Side-chain requirements of a nanobody against an iron-sulfur cluster biosynthesis protein

The nanobody covered a patch of strands and adjoining loops on an iron-sulfur cluster biosynthesis family protein from Bacillales. On this surface, exposed aromatic side chains lay beside several acidic ones. All structures and binding effects described here were computed, and however plausible, none was measured.

Target sequence: MQAHERLITILRSAILSNVRKGRFLIGGVERDFDVFGTEILGNIIRVKFYLDEFEGPVTHASLLDHDYVMLVSGNVNFSKEDDGFMYVFDVPVISGEVVKP

Starting nanobody sequence: QVQLVETGGGLVQAGGSLRLSCATSGFTFSKKAMGWYRQAPGKERELVASIISGGTAEYADSVKGRFTISRDNAKNTISLEMNSLKPDDTAVYYCNIVGDVSYIRNNWGQGTQVTVSS

Folding the sequences together gives this model.
């Protein structure tokens, strides 16, 4: 089954209209950041956050909607230094049905 | 104390140009990503352009190719060059930091009104 461009456009718009914040666990403390920018890369929406504050190990990252509900999340493992750091979520746009064996 | 002062708004005909400026003080400007937001009556404030210290910029799709954000780290200012203006660009424009939500976003300036007539 093939997804047509209008369906892809609808899904992109739904994702873009719902992403609001990035939440990062930095040094054991939850910190929220505004979206810096987004980019459309075919069937992936890239959501960027500029982490301008805080230092320490970053152990969890999540993308939140306007109600602070997680849309995408995962464990991460990097150190945030004093410099600003651009963190990127790549959100896949999935338009197909489940493929049967 | 963080201060953000927007200037350069005005009334312009569709297709015209304006240049907005934002003077900042009270924070380490070179450490922060900066952005221009706009708010039309009855609408939520939206980010239209953002820029990091090194000059990498992002734009909302609605203004891409027409607006250019720039920054002067020596003067602690950002600017927004607006070309090919449309009536839909009518809004109050605000500058602010783009980053940690809990800390800096409570420092909104008065904004500058941009009105684009048809």
């Amino acid at each position: 089954m093939q997804a047509h461009e209008r369906l892809i456009t609808i899904l992109r718009s739904a994702i873009l209209s719902n992403v609001r914040k990035g939440r990062f666990l930095i040094g054991g403390v939850e910190r929220d950041f505004d979206v810096f920018g987004t980019e459309i890369l075919g069937n992936i929406i890239r959501v960027k956050f500029y982490l301008d504050e805080f230092e320490g190990p970053v152990t969890h990252a999540s993308l939140l909607d306007h109600d602070y509900v997680m849309l995408v999340s995962g464990n991460v493992n990097f150190s945030k230094e004093d410099d600003g750091f651009m963190y990127v979520f790549d959100v896949p746009v999935i338009s197909g049905e489940v493929v049967k064996p | 104390q963080v201060q953000l002062v927007e200037t350069g708004g005005g009334l312009v005909q569709a297709g015209g140009s304006l240049r907005l400026s934002c003077a900042t003080s009270g924070f380490t400007f070179s450490k922060k990503a900066m952005g221009w937001y706009r708010q039309a009556p009855g609408k939520e404030r939206e980010l239209v352009a953002s820029i990091i210290s090194g000059g990498t910029a992002e734009y909302a799709d609605s203004v891409k190719g027409r607006f250019t954000i720039s920054r002067d780290n020596a003067k602690n200012t950002i600017s927004l060059e607006m070309n090919s203006l449309k009536p839909d660009d009518t809004a109050v424009y605000y500058c602010n930091i783009v980053g940690d939500v809990s800390y800096i976003r409570n420092n909104w300036g008065q904004g500058t009104q941009v009105t684009v007539s048809s």

Residues were numbered sequentially along each chain, not by an antibody scheme. At the start, all three binder CDRs met target F36, while CDR1 lysines paired with target D52, E53 and D82, and CDR3 formed backbone hydrogen bonds with target D32 and D34. Every swap was made in the nanobody, and each round was built on and compared with the best design so far, called the reference.

1. K31I+A33N greatly reduced predicted binding. In CDR1, K31 had formed salt bridges with target E53 and D82, and A33 had rested against target F36 and Y50. The variant could not be placed reliably, so its contacts were unknown. Either the lost charge or a larger, polar group against the rings could have been responsible.

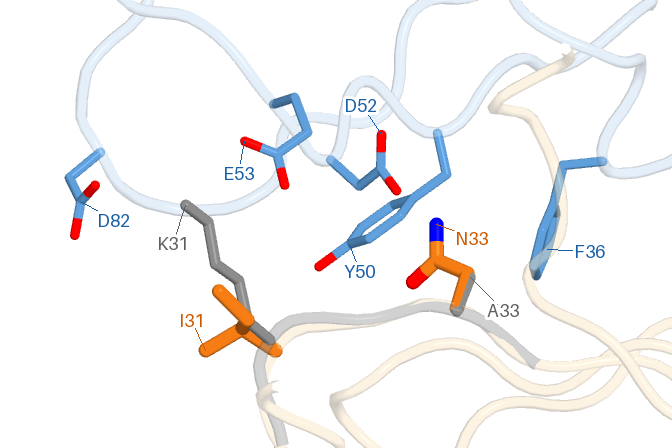
K31I+A33N near target F36, Y50, E53 and D82, with old side chains in gray, new ones in orange and target residues in blue. The close-ups each come from a single predicted structure, whose polar contacts are dashed; some don't hold up in repeat predictions, and the text doesn't count them.

2. I51L improved predicted binding, and the variant became the reference. This CDR2 residue only grazed target F36, whether as isoleucine or leucine, so the contacts did not explain the gain. An indirect effect on the neighbouring binder residues S50 and I52, which both lay against that ring, was one possibility.

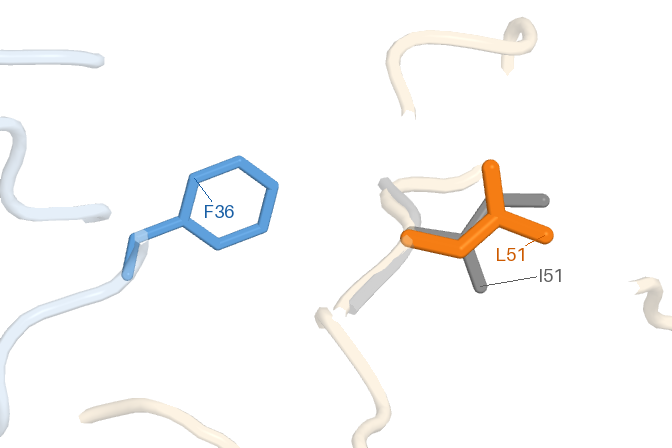
I51L beside target F36.

3. With A33I+I52T+D100E, computed binding went down sharply. Binder A33 and I52 had shared target F36 and Y50, while D100 in CDR3 had lain against target F33, E53 and F54. No dependable complex emerged. Crowding at position 33 or less hydrophobic surface at 52 may have spoiled the aromatic contact, but neither could be separated from the longer acid at 100.

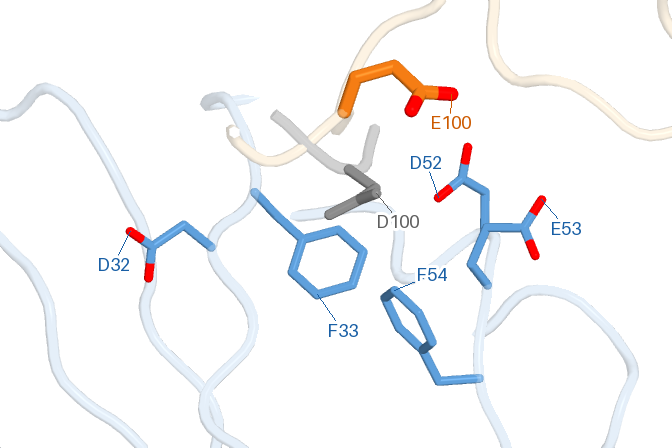
D100E among target F33, D52, E53 and F54.

4. L51V+G99Y+D100Y was predicted to be strongly deleterious. The backbone of binder G99 had hydrogen-bonded to that of target D34, and D100 had made a backbone hydrogen bond to target D52. The variant's position was uncertain. Glycine allows a close approach between chains, which a tyrosine might have blocked, although no single swap could be blamed.

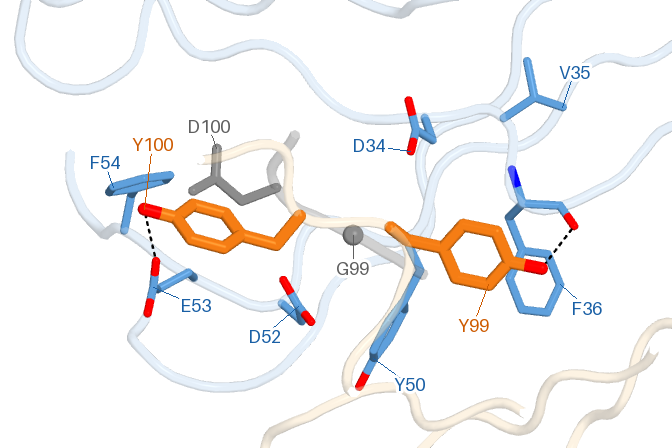
G99Y+D100Y near target D34, F36, D52 and F54.

5. G99Y+V101K gave a large predicted loss. Binder V101 had contacted target K21, D32, F33 and D34 and paired its backbone with target D32. No trustworthy arrangement was found for the variant. The recurrence of G99Y added to the suspicion against bulk at 99, but a lysine at 101 could also have been repelled by target K21.

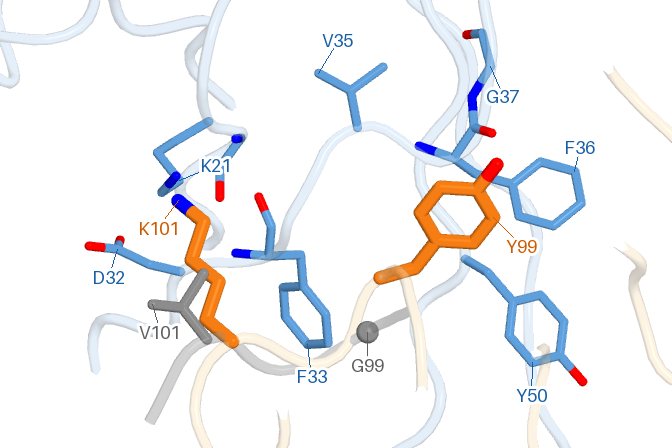
G99Y+V101K near target K21, D32, F33 and F36.

6. A33K alone drove computed binding far down. The alanine methyl group had fitted against target F36 and Y50, and with lysine the nanobody no longer had a well-defined placement. A long, charged side chain probably could not be accommodated against these rings. The result suggested that enlarging position 33 had also contributed in rounds 1 and 3.

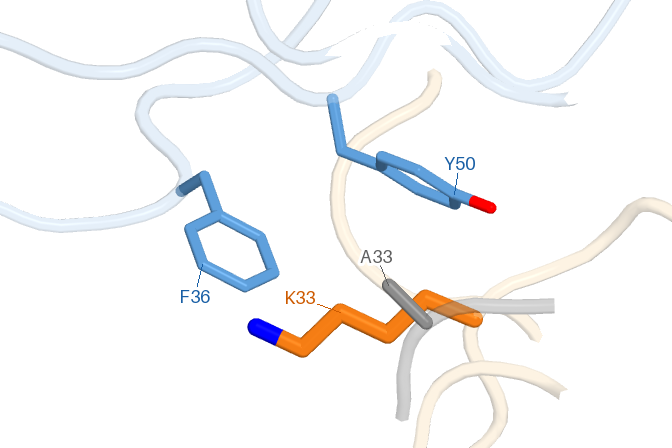
A33K beside target F36 and Y50.

7. After K32H+A33M+V98W, predicted binding was much reduced. Binder K32 had formed salt bridges with target D52 and E53, while A33 and the CDR3 residue V98 had both touched target F36. The new contacts could not be established. Histidine, being mostly neutral, would replace the lysine poorly, and methionine and tryptophan may have overfilled the space around the ring despite being hydrophobic.

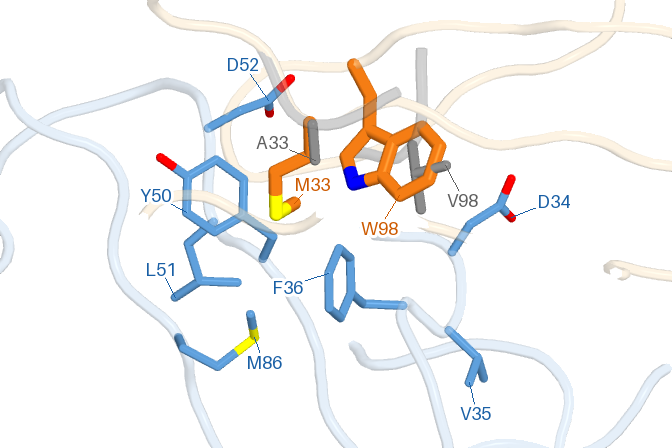
A33M+V98W near target D34, F36, Y50 and D52.

8. S50W+T56V+E58M brought a steep predicted loss. All three CDR2 residues had been near target F36: S50 lay against it and hydrogen-bonded to its backbone, T56 brushed it, and E58 touched it and target G37 while pairing with target K48. The variant lacked a credible binding mode. Trading polar groups for hydrophobic ones presumably sacrificed both the hydrogen bond and the salt bridge.

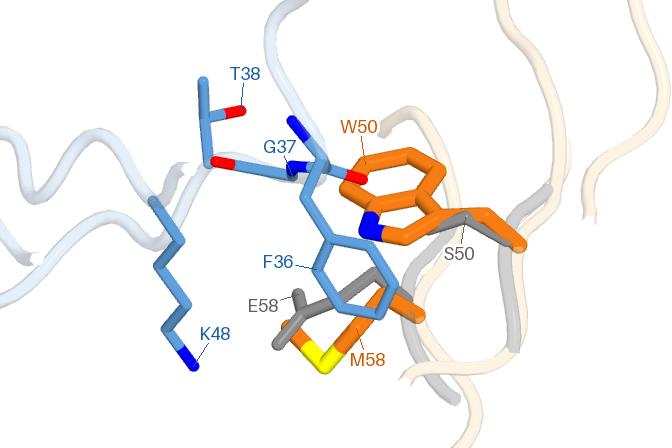
S50W+E58M near target F36, G37, T38 and K48.

9. The single swap K32Q was predicted to be highly deleterious. The lysine had rested on target D52 and formed salt bridges with both D52 and E53, whereas glutamine made only a hydrogen bond to E53. Other contacts shifted as well: the backbone bond to target D34 passed from binder G99 to V98, binder D100 left target F54, and framework L47 left target F36. A neutral hydrogen-bond donor was apparently no substitute for positive charge beside this acidic loop.

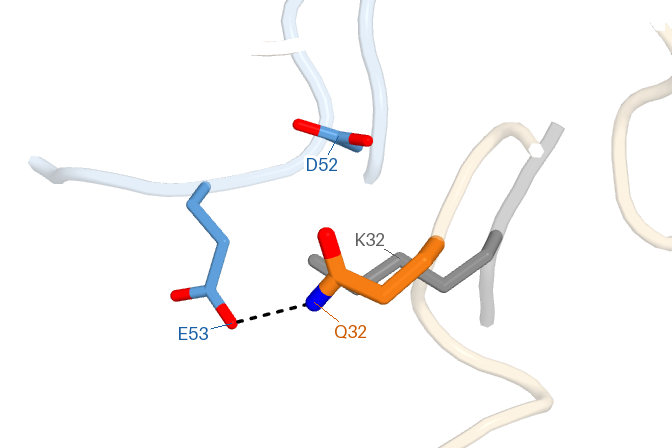
K32Q beside target D52 and E53.

10. Computed binding fell steeply with G99K+V101N+I104E. Binder G99 and V101 had held the CDR3 backbone against target D34 and D32, while I104 had only marginal contact with D34. The altered loop could not be located with confidence on the target. As in rounds 4 and 5, the glycine had been replaced, though a polar residue at 101 or an acid near target D34 might also have mattered.

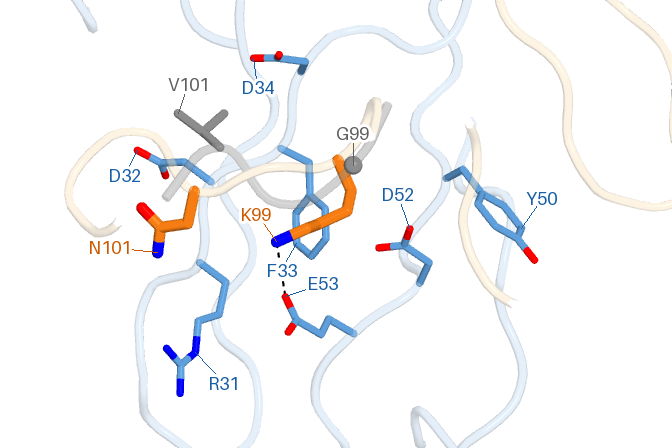
G99K+V101N near target D32, F33, D34 and D52.

11. L51P+D100S+V101P severely reduced predicted binding. Binder D100 and V101 had both contacted target F33, and no reliable complex showed what replaced those contacts. Proline lacks an amide hydrogen and restricts the backbone, so it may have broken the pairing of position 101 with target D32 or distorted CDR2 at 51. Serine also offered less surface at 100.

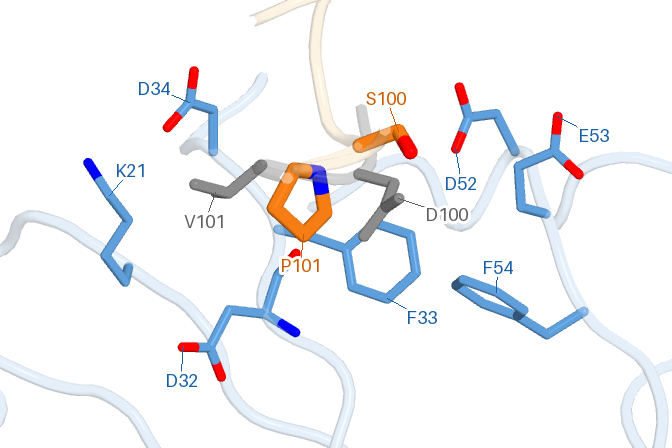
D100S+V101P near target K21, D32, F33 and F54.

12. For K32R+S50D+D100K, the result was a large predicted loss. In the reference, binder K32 had paired with target D52 and E53, S50 had bonded to the backbone of target F36, and D100 had lain beside target E53. The variant's contacts remained unresolved. Arginine preserved the charge at 32, so the cost may have come from its shape, from burying an acid against target F36, or from the charge reversal at 100.

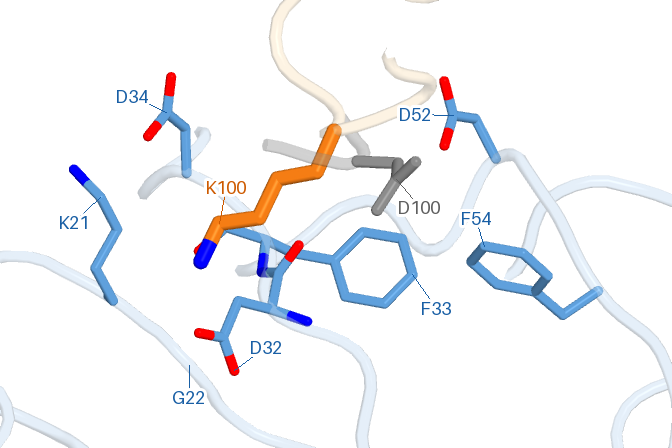
D100K near target D32, F33, D52 and F54.

13. A33F+S50N+T56V sent computed binding down markedly. The small binder residues A33 and S50 had both sat against target F36, with T56 at the margin, and the variant found no convincing fit. Phenylalanine might in principle stack with the target's rings, but probably lacked room. Every replacement of A33 had been larger and had accompanied a large predicted loss, although only lysine was tested alone.

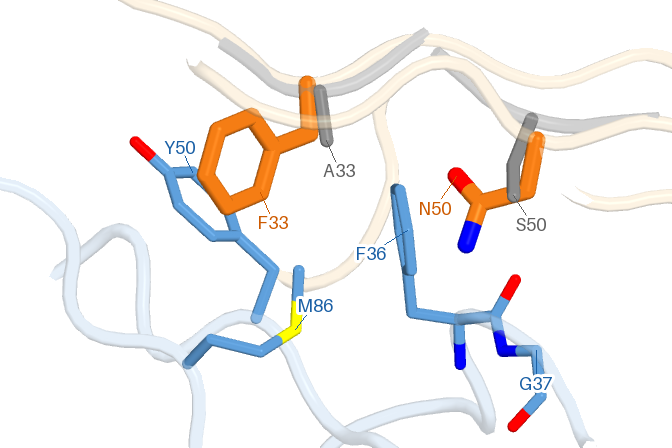
A33F+S50N near target F36, G37, Y50 and M86.

14. L51I+T56A+I97N was predicted to be very deleterious. Binder L51 and T56 had made only glancing contact with target F36, as had I97 with target D52, so the contacts did not account for the outcome or for the variant's uncertain placement. L51I undid round 2, and a polar residue at 97 might have unsettled the base of CDR3.

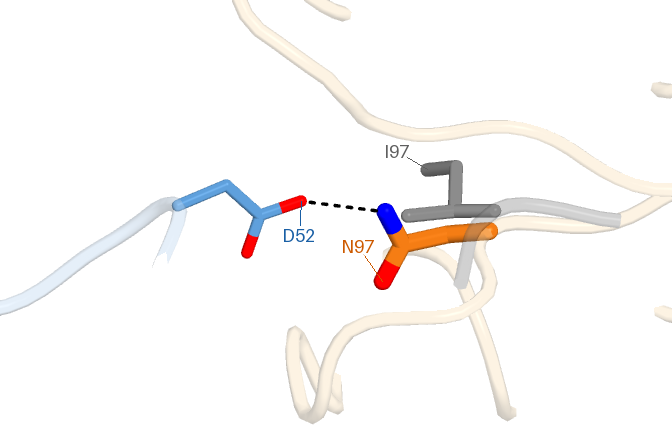
I97N beside target D52.

15. With L51A+D100Y+V101I, computed binding went up, and all three swaps were carried forward. Binder Y100 kept the aspartate's contacts with target F33, E53 and F54 and the backbone hydrogen bond to target D52, and added packing and a hydrogen bond with target R31. Binder I101 retained the valine's contacts, and A51 still only skimmed target F36. Target D34 gained a further hydrogen bond from binder G99 and a salt bridge with binder R105, but lost its bond to binder Y37. Tyrosine plausibly suited the aromatic and acidic surroundings better than aspartate, though it was not tested alone. Its presence here suggested that the loss in round 4 had depended on the accompanying swaps.

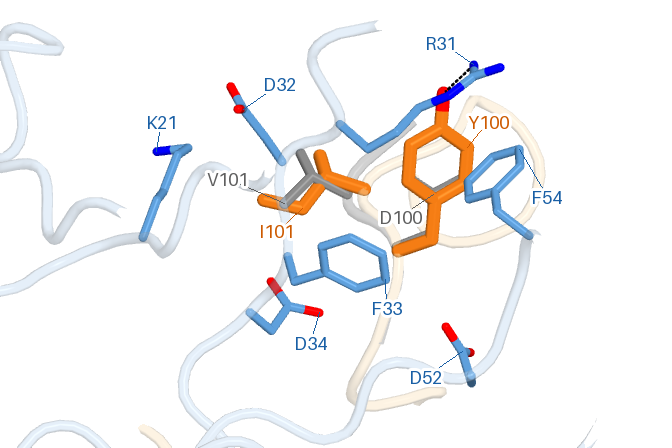
D100Y+V101I among target K21, R31, D32, F33 and F54.

16. K31R+I104G produced a predicted gain and was retained. In the reference, binder K31 no longer made its original salt bridges and only brushed target Y50 and D52, whereas arginine reached target D82 and paired with it. Position 104 had no steady target contact before or after. Next to it, binder Y103 gained contact with target D32 and Y68, including a hydrogen bond to D32, while the links from binder Y100 to target R31 (the hydrogen bond) and from binder R105 to target D34 were lost. Glycine may have let CDR3 settle differently, but the two swaps' contributions could not be separated.

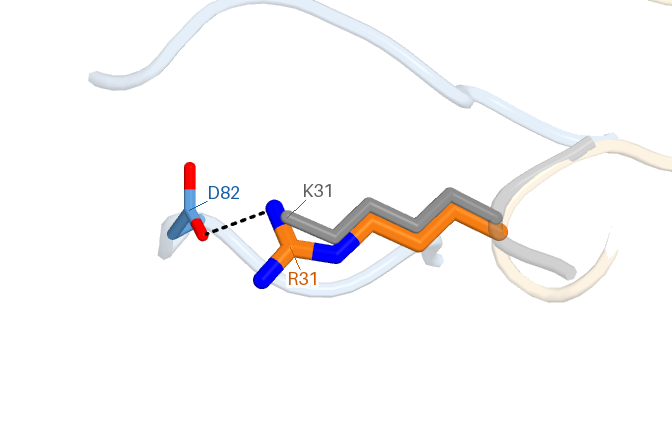
K31R beside target D82.

The best design overall came from round 16 and differed from the start by K31R+I51A+D100Y+V101I+I104G. Its predicted binding was greatly improved over the starting nanobody, and its interface was modelled with confidence.

Final nanobody sequence: QVQLVETGGGLVQAGGSLRLSCATSGFTFSRKAMGWYRQAPGKERELVASAISGGTAEYADSVKGRFTISRDNAKNTISLEMNSLKPDDTAVYYCNIVGYISYGRNNWGQGTQVTVSS

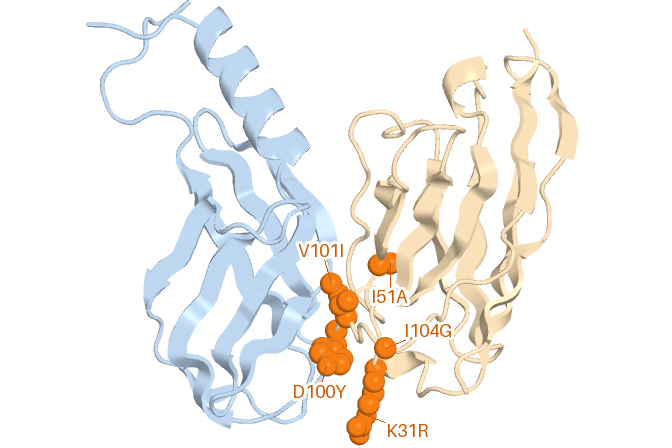
The whole final complex, with the target in pale blue, the binder in pale orange and side chains that differ from the start as orange spheres.

Taken together, the predictions favored a binder that enclosed target F36 and Y50 without crowding them. Small side chains at binder positions 33 and 50 and aliphatic ones at 47, 52 and 98 formed this core. Complementary charges surrounded it: binder K32 against target D52 and E53, which had the most direct support, and binder R31, E58 and E44 against target D82, K48 and R20, respectively. In CDR3, the favored combination was glycine at 99 and a branched hydrophobic residue at 101, pairing with the backbone of target D34 and D32, together with tyrosines at 100 and 103. The predictions argued against enlarging position 33 or neutralizing 32 and, on the weaker evidence of combined swaps, against replacing G99 or S50 or introducing proline at 51 or 101.